# Edits to a 72-residue minibinder against the dimerisation domain of Steinernema USP8

An arginine gives this site its character: it carries a positive charge on a surface that is otherwise largely greasy. It belongs to the USP8 dimerisation domain-containing protein of the nematode Steinernema. USP8 proteins are known as deubiquitinating enzymes. Structures and outcomes alike were computed here, not measured.

Target sequence: MNSDVLIVLNPKVRFEQLVAKSTVNVQLHPSMPLMRLIDALCLMKRLYEEYFEARNLEYAYMYGMRILSVSKAVVSRQDYCSSMTHIIENKILSKEFYAQMEQIRDAINHTYAKEAELLSKNMQERREQLLSATVSPESEHA

Starting binder sequence: MLLKFFDSLSPDQKESGIYIVFYELKSGNVSKEAKEIFKKFIKALESKGPNAEEERKKLIEELKEVIKKSEQ

Predicted complex (target, then binder):
Amino acid sequence: MNSDVLIVLNPKVRFEQLVAKSTVNVQLHPSMPLMRLIDALCLMKRLYEEYFEARNLEYAYMYGMRILSVSKAVVSRQDYCSSMTHIIENKILSKEFYAQMEQIRDAINHTYAKEAELLSKNMQERREQLLSATVSPESEHA
Amino acid sequence: MLLKFFDSLSPDQKESGIYIVFYELKSGNVSKEAKEIFKKFIKALESKGPNAEEERKKLIEELKEVIKKSEQ
């Protein structure tokens, strides 16, 4: 049994790996203009919504987590002013965004659980077929 | 979808959108090409005058080609 199969059989581990891929250290170079970064967050949210509408929930989740990371870095900038708080808190990181991210997370975990169940069932059926077809059990290996 | 999204942006929007692309390439499968383009883009941001703007536009097109290769 290879490592990819073992991960699919374990939805919790599979989701933890998605979270790890989605959580990247964001370093904003001081020369990046703040207004360009705010525009980038708005564009990033449009892309996130396009992935969601396309039912690409893993990429939607990855971009949503990226929006969170970049927003945190933006608000930590020395040149960030409190008047920009409305854009970040109302347009980017709205209550609706957080609720949608939770819905995406739940949908991904549901899908991973269903795929683990299906794979487990298929592996059991194959094992039963092998046992019924042979007098001597054959070794299984990854 | 990333390439189509990026291509849909106006030239001015691409100046902001490039940060999405650099971050995506860096966070996903970080390539030496993406790193070098990013370094050159930051250097061009620190420069002044029309050569810096032309360099940034060139680098945006180079990054587009990197995205195209990664999606094939």

The arginine is target Arg36, at the start of a helix. In the starting model, the binder's second helix met it with Asp12, Glu15 and Ser16. Further along that helix, Tyr19 lay on target Met32 and Leu37, Ile20 on Leu43, Met44 and Tyr63, and Tyr23 on Val26. Glu24 paired with target Arg66. The binder's N-terminal Met1 and Phe5 covered target Leu47 and Glu50, while its third helix reached the loop at His29 to Pro33. Each candidate below was compared with the parent, the best design up to that point.

## Leucine 2 to phenylalanine, isoleucine 20 to threonine

Leu2, in the binder's first helix, made only slight contact with target Leu47, Tyr51 and Tyr63. Ile20, in the second, was well buried against target Leu43, Met44 and Tyr63. With both edits, the candidate came out far behind in the prediction, and the parent was kept. The model gave no reliable placement, so new contacts cannot be read. Threonine's polar hydroxyl probably suited that greasy patch poorly.

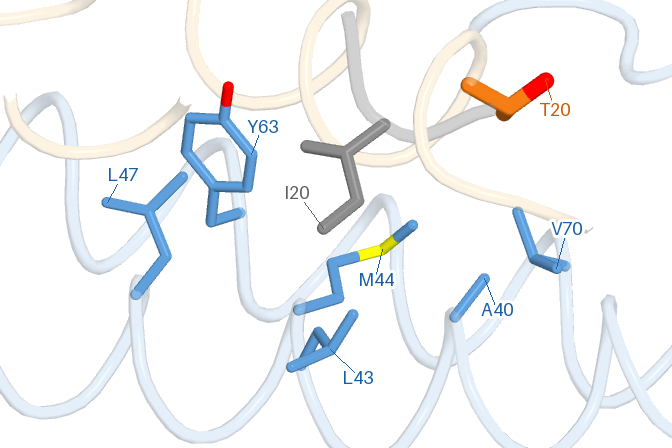
Isoleucine 20 to threonine, laid onto the earlier design's pose, with the old side chain gray, the new one orange and target residues including Leu43, Met44 and Tyr63 blue. These views use one predicted model apiece and draw its polar contacts as dashes; the discussion ignores those that don't recur across predictions.

## Serine 16 to asparagine, tyrosine 19 to arginine, glutamate 46 to aspartate

Ser16 hydrogen-bonded to target Arg36 and also touched Asp39. Tyr19 covered target Met32 and Leu37, and Glu46, in the third helix, hydrogen-bonded to target Ser31. The triple edit fell far behind in the prediction and was dropped. Again no trustworthy pose emerged. A charged arginine in place of an aromatic ring against Met32 and Leu37 is a likely contributor, though the three edits were not separated.

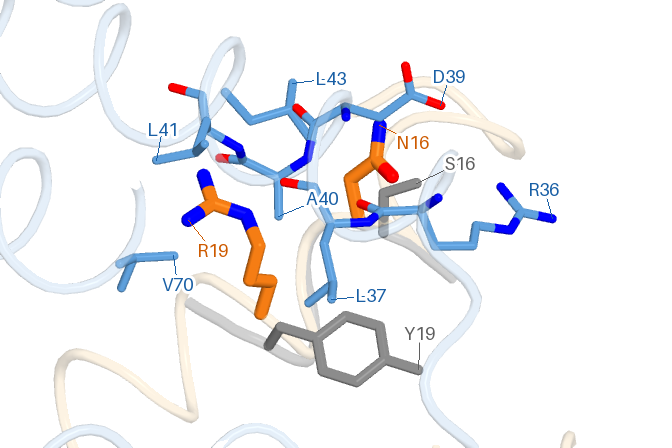
Serine 16 to asparagine and tyrosine 19 to arginine, laid onto the earlier design's pose, near target Arg36, Leu37 and Asp39.

## Phenylalanine 22 to tyrosine, tyrosine 23 to phenylalanine

These neighbours in the second helix in effect traded a hydroxyl. Phe22 had no steady target contact; Tyr23 lay against target Val26. In the prediction the candidate came out ahead, and it became the parent. Phe23 now reached target Val26, Leu28, Met44 and Val70, while Tyr22 rested on Met32. Phe38 and Ile42 each gave up a contact with the target loop. The likely reason is that a ring without a hydroxyl suits the greasy pocket at position 23, but the edits were made together.

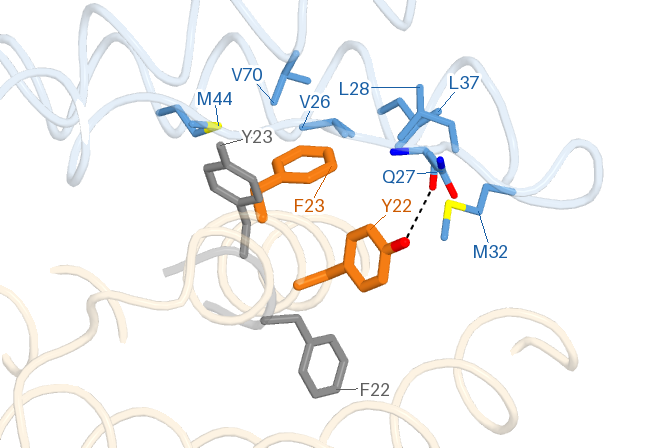
Tyrosine 23 to phenylalanine and phenylalanine 22 to tyrosine, with target Val26, Leu28, Met32, Met44 and Val70.

## Phenylalanine 23 to methionine, serine 27 to tyrosine

In the parent, Phe23 filled the pocket of target Val26, Leu28, Met44 and Val70, and Ser27, one turn on, hydrogen-bonded to target Arg66. This pair of edits came out far behind in the prediction; the parent stood. Met23 kept only Val70, and Tyr27 lay on target Val24 without the bond to Arg66. Losing the aromatic ring at 23 may explain much of this.

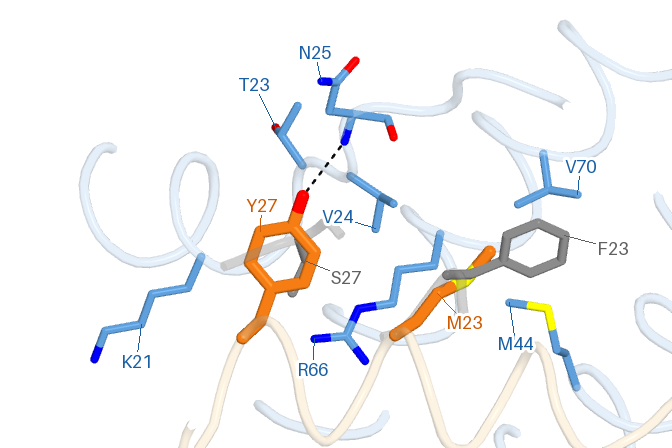
Phenylalanine 23 to methionine and serine 27 to tyrosine, near target Val24, Met44, Arg66 and Val70.

## Phenylalanine 5 to tyrosine, lysine 26 to glutamine

Phe5, in the first helix, packed against target Leu43, Arg46 and Leu47. Lys26, late in the second helix, had no steady target contact. The prediction put this candidate level with the parent, which was retained. Tyr5 still covered target Leu43 and Leu47, added Glu50, and its side chain hydrogen-bonded to the backbone of Leu43. Gln26 only grazed the Val24 to Gln27 loop. Tyrosine keeps the aromatic ring, which may be why so little changed.

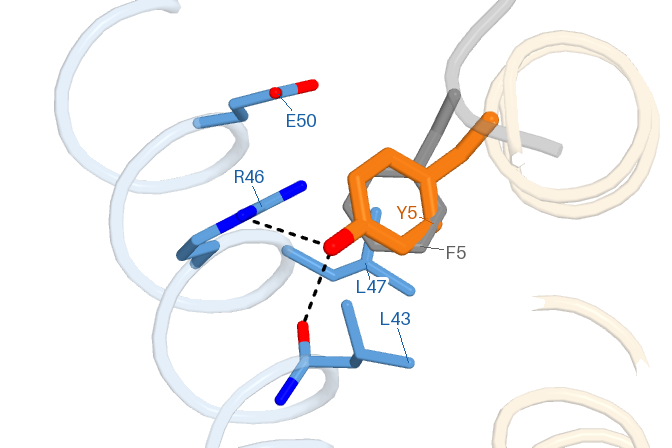
Phenylalanine 5 to tyrosine, with target Leu43, Arg46, Leu47 and Glu50.

## Phenylalanine 23 to valine, serine 27 to lysine

The parent's Phe23 and Ser27 still held the greasy pocket and target Arg66, respectively. With both replaced, the candidate was far behind in the prediction, so neither edit was carried forward. Val23 touched only target Val24. Lys27 lay on Val24 and its side chain hydrogen-bonded to the backbone of target Lys21, but its positive charge sat close to that of Arg66, a probable source of repulsion.

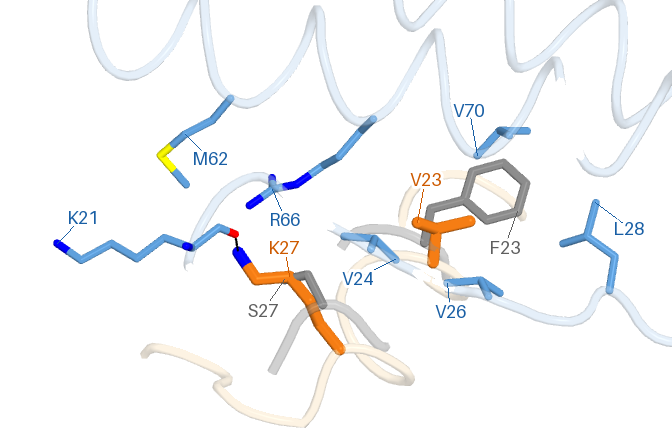
Phenylalanine 23 to valine and serine 27 to lysine, with target Lys21, Val24, Val26, Arg66 and Val70.

## Tyrosine 22 to threonine, serine 27 to valine

Tyr22 rested on target Met32, and Ser27 hydrogen-bonded to Arg66. The prediction placed this candidate far behind, and the parent remained. Neither new residue held a steady target contact, although Ile42 and Glu46 both gained contact with target His29. Threonine is probably too small to replace tyrosine's reach.

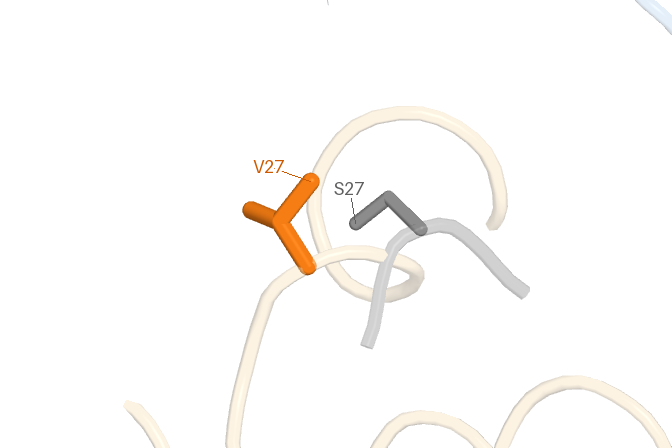
Serine 27 to valine, with the old binder laid onto the new pose; no target residue is close enough to be drawn.

## Phenylalanine 23 to leucine, glutamate 24 to arginine, lysine 26 to proline

Phe23 occupied its pocket, while Glu24 formed a salt bridge with target Arg66 and a hydrogen bond to Tyr63. Lys26 touched nothing steadily. Far behind in the prediction, the triple edit was discarded. Its pose was too uncertain to interpret. Arg24 would set a positive charge where a negative one had met Arg66, a plausible cause, though proline within a helix could also be disruptive.

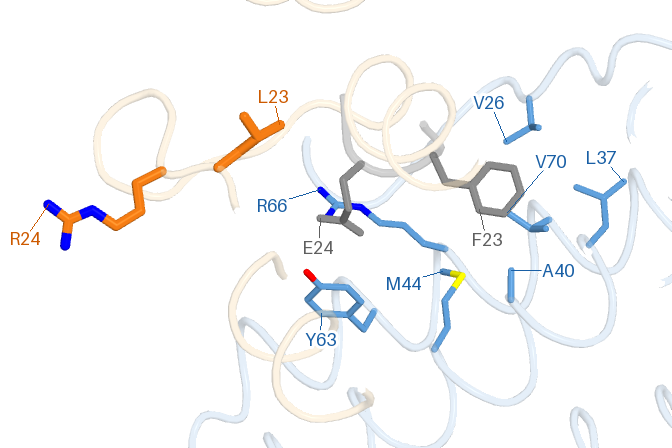
Phenylalanine 23 to leucine and glutamate 24 to arginine, laid onto the earlier design's pose, near target Met44, Tyr63, Arg66 and Val70.

## Aspartate 12 to glutamate, glutamate 15 to threonine

Both residues served target Arg36: Asp12 through a salt bridge and a hydrogen bond from its own backbone, Glu15 by packing. Once edited, the candidate came out far behind in the prediction, leaving the parent in place. Glu12 kept the salt bridge but not the backbone bond, and Thr15 hardly met Arg36. Threonine lacks the negative charge that presumably favoured Glu15 there.

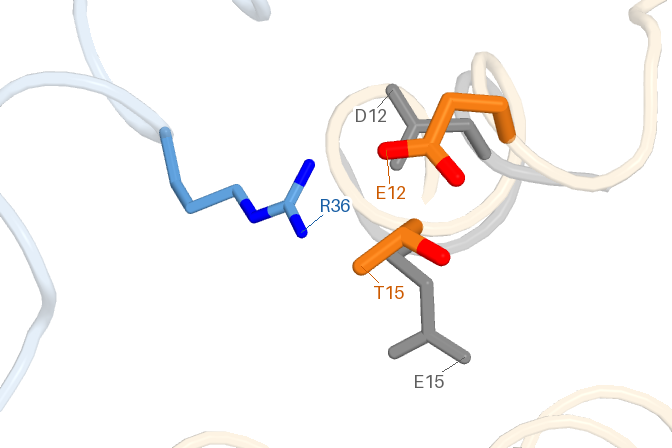
Aspartate 12 to glutamate and glutamate 15 to threonine, with target Arg36.

## Lysine 26 to glutamine, isoleucine 67 to leucine

Neither Lys26 nor Ile67, which lies in the fourth helix, had a steady target contact. Together the edits came out ahead in the prediction, and both were carried into a new parent. Gln26 now packed on target Val24, and Ile42 regained His29 and Met32. Leu67 still touched no target residue. These modest contact changes do not fully explain the gain, and its source was not isolated.

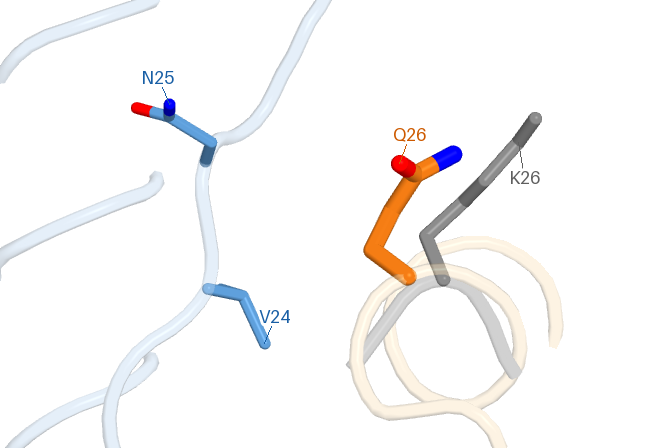
Lysine 26 to glutamine, with target Val24 and Asn25.

## Serine 16 to aspartate, tyrosine 22 to leucine, leucine 45 to valine

Ser16 bonded to target Arg36 beside Asp39. Tyr22 covered Met32, and its side chain hydrogen-bonded to the backbone of target Gln27. Leu45, in the third helix, lay on target Ser31 and Pro33. This candidate landed far behind in the prediction and the parent was unchanged. No dependable pose shows what the new residues did; leucine, however, has no polar group to replace tyrosine's hydrogen bond.

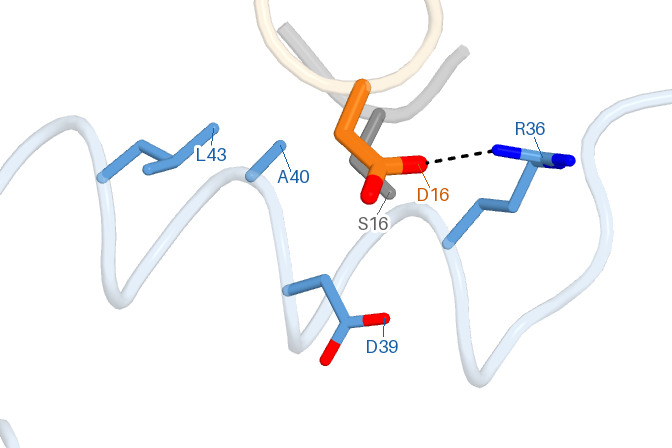
Serine 16 to aspartate, with target Arg36, Asp39, Ala40 and Leu43.

## Tyrosine 19 to glutamate, isoleucine 20 to arginine, phenylalanine 23 to glutamine

All three parent residues faced greasy target surface: Tyr19 at Met32 and Leu37, Ile20 at Leu43 and Met44, Phe23 at Val26, Leu28, Met44 and Val70. The prediction put the candidate far behind, and it was not kept. Its binding pose was unresolved. Charged and polar side chains probably paid too much to be buried there.

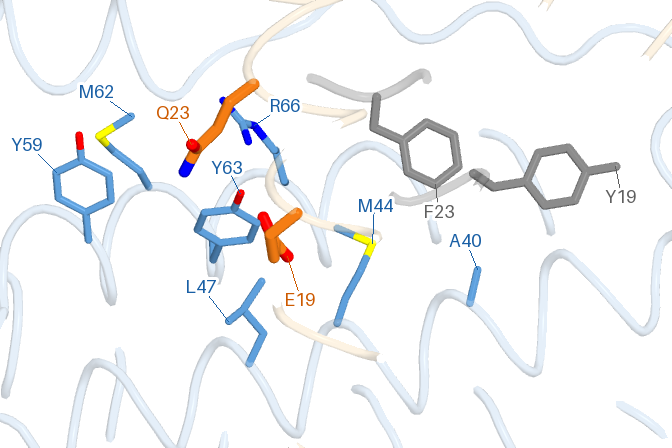
Tyrosine 19 to glutamate and phenylalanine 23 to glutamine, laid onto the earlier design's pose, near target Ala40, Met44, Tyr63 and Arg66.

## Tyrosine 22 to serine, phenylalanine 23 to tyrosine, isoleucine 42 to glutamine

Tyr22 and Ile42 both touched target Met32, Ile42 also reached His29, and Phe23 sat in its pocket. The edited design was far behind in the prediction; the parent held. Ser22 had no steady contact, Tyr23 kept Val26 and Val70 but lost Leu28 and Met44, and Gln42 kept only His29. The likely cost is greasy contact given up for polarity.

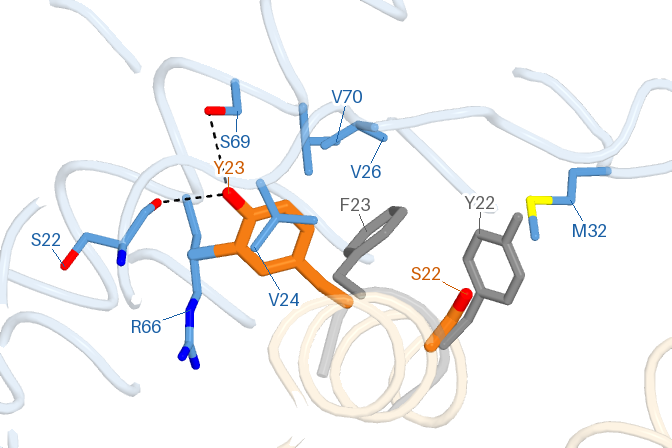
Phenylalanine 23 to tyrosine and tyrosine 22 to serine, with target Val26, Met32, Arg66 and Val70.

## Tyrosine 19 to tryptophan, serine 27 to alanine, lysine 64 to glutamate

Tyr19 packed on target Met32, Arg36 and Leu37, and Ser27 hydrogen-bonded to Arg66. Lys64, in the fourth helix, had no target contact. The candidate came out ahead in the prediction, and all three edits entered the parent. Trp19 kept Met32 and Leu37, Ala27 made only faint contact, and Glu64 made none. Gln26 gained a side-chain hydrogen bond to the backbone of target Gln27, while Tyr22 lost its own. Tryptophan's broad aromatic surface may help, but contacts were both won and lost, and the credit cannot be divided.

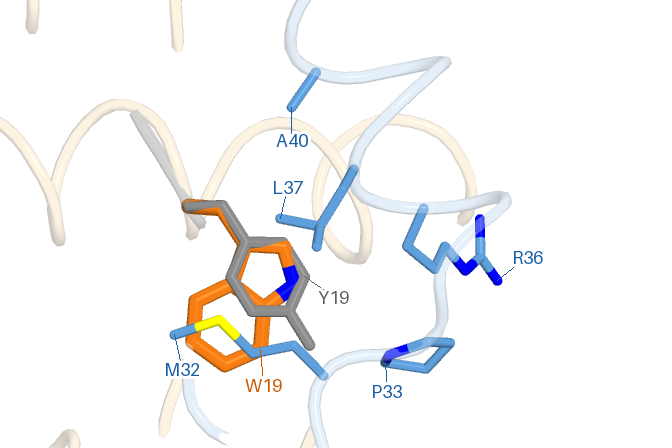
Tyrosine 19 to tryptophan, with target Met32, Pro33, Arg36, Leu37 and Ala40.

## Alanine 27 to valine, leucine 45 to phenylalanine

Ala27 had only faint contact with target Val24 and Arg66; Leu45 lay on Pro33. Though both edits enlarged greasy side chains, the candidate was far behind in the prediction and went no further. Val27 packed on Val24, and Phe45 covered Ser31 as well as Pro33. Gln26 lost its bond to the Gln27 backbone, but the contacts do not account for so large a drop.

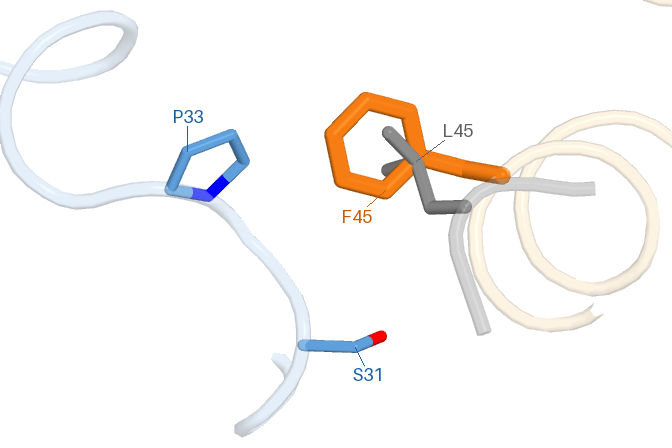
Leucine 45 to phenylalanine, with target Ser31 and Pro33.

## Methionine 1 to valine, phenylalanine 5 to tryptophan, leucine 45 to phenylalanine

Met1 and Phe5 together covered target Leu43, Arg46, Leu47, Glu50 and Tyr51, and Leu45 touched Pro33. Far behind in the prediction, this version did not displace the parent. Val1 kept only Tyr51, Trp5 kept Leu43 and Leu47, and Phe45 again reached Ser31 and Pro33. Valine's smaller size probably accounts for the contacts lost at position 1.

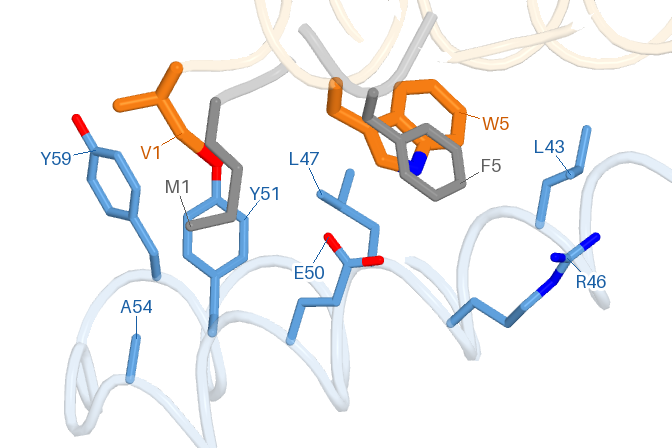
Phenylalanine 5 to tryptophan and methionine 1 to valine, with target Leu43, Leu47, Glu50 and Tyr51.

## Glutamate 15 to alanine, glutamine 26 to arginine, glutamate 46 to lysine

Glu15 packed on target Arg36, Gln26 bonded to the Gln27 backbone, and Glu46 hydrogen-bonded to Ser31. The combination came out far behind in the prediction, and the parent survived. Ala15 and Lys46 were left with faint contacts, while Arg26 bonded instead to the backbone of target Asn25. Alanine offers no charge to attract Arg36, a likely part of the loss.

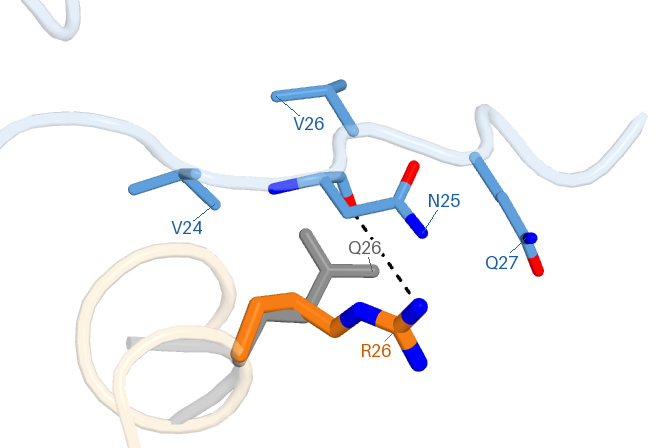
Glutamine 26 to arginine, with target Val24, Asn25, Val26 and Gln27.

## Glutamate 15 to glutamine, tyrosine 22 to lysine

Glu15 lay on target Arg36 and Tyr22 on Met32. The prediction set this pair far behind, so the parent was kept. Gln15 still packed on Arg36, but Lys22 had no steady target contact. Glutamine is close to glutamate in size yet uncharged, so weaker attraction to Arg36 is a reasonable inference, alongside the lost ring at 22.

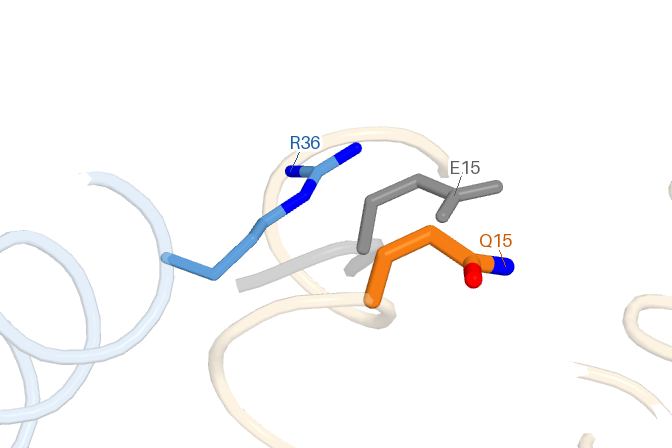
Glutamate 15 to glutamine, with target Arg36.

## Glutamate 15 to alanine, isoleucine 20 to phenylalanine

Glu15 again faced target Arg36, and Ile20 sat among Leu43, Met44 and Tyr63. This candidate, too, was far behind in the prediction and was set aside. The model offered no confident arrangement. Phenylalanine is greasy but larger than isoleucine, so it may not have fitted the space.

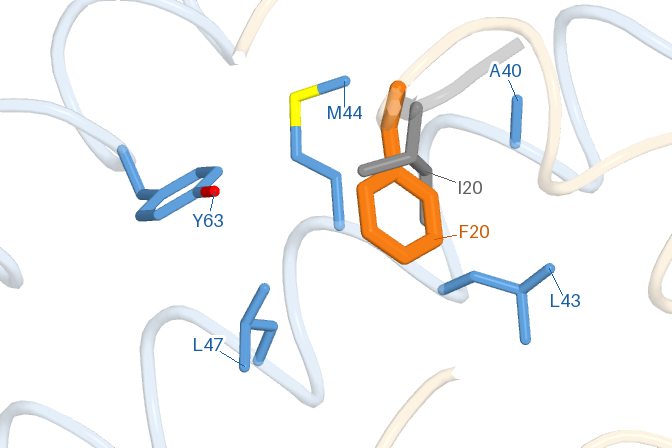
Isoleucine 20 to phenylalanine, with target Leu43, Met44, Leu47 and Tyr63.

## The final design

The overall best was the parent carrying tryptophan 19, tyrosine 22, phenylalanine 23, glutamine 26, alanine 27, glutamate 64 and leucine 67. It came out far ahead of the starting design in the prediction, with a confidently modelled interface.

Final binder sequence: MLLKFFDSLSPDQKESGIWIVYFELQAGNVSKEAKEIFKKFIKALESKGPNAEEERKKLIEELEEVLKKSEQ

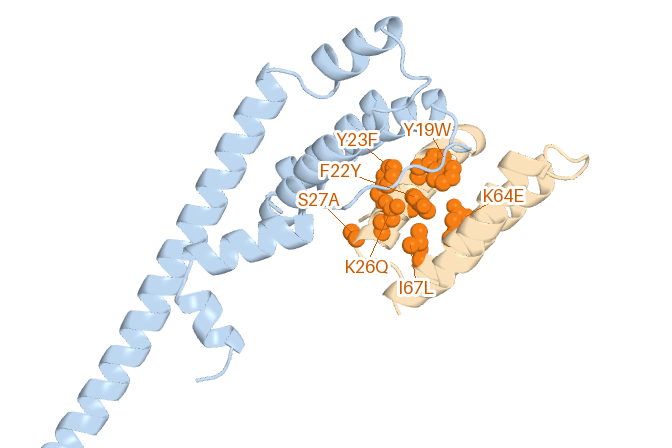
The whole final complex, with the target pale blue, the binder pale orange and the side chains that differ from the start shown as orange spheres.

## What this target wants from a binder

The predictions favor a second helix that is acidic at one end and greasy through the middle. Near target Arg36, they favor Asp12, Glu15 and Ser16; alanine, glutamine and threonine at 15 all accompanied large losses, as did asparagine and aspartate at 16.

Against target Met32 and Leu37, position 19 wants an aromatic ring, not a charge. Position 20 wants isoleucine: threonine, arginine and phenylalanine all appeared in failing combinations. Position 23 favors phenylalanine for the pocket of Val26, Leu28, Met44 and Val70, and tyrosine at 22 did better than smaller, greasy or charged replacements.

Glu24 suits target Arg66 and Tyr63, so a positive charge there is best avoided. Glutamine fits at 26. At 27, a small residue is favored, since tyrosine, lysine and valine all came with large losses. At the edges, Met1, Phe5, Ile42, Leu45 and Glu46 are best kept, though tyrosine at 5 looked tolerable.

Most of these edits were tried in company, so each preference is a lead rather than an isolated effect. The contributions of positions 64 and 67, which touch no target residue, remain unexplained.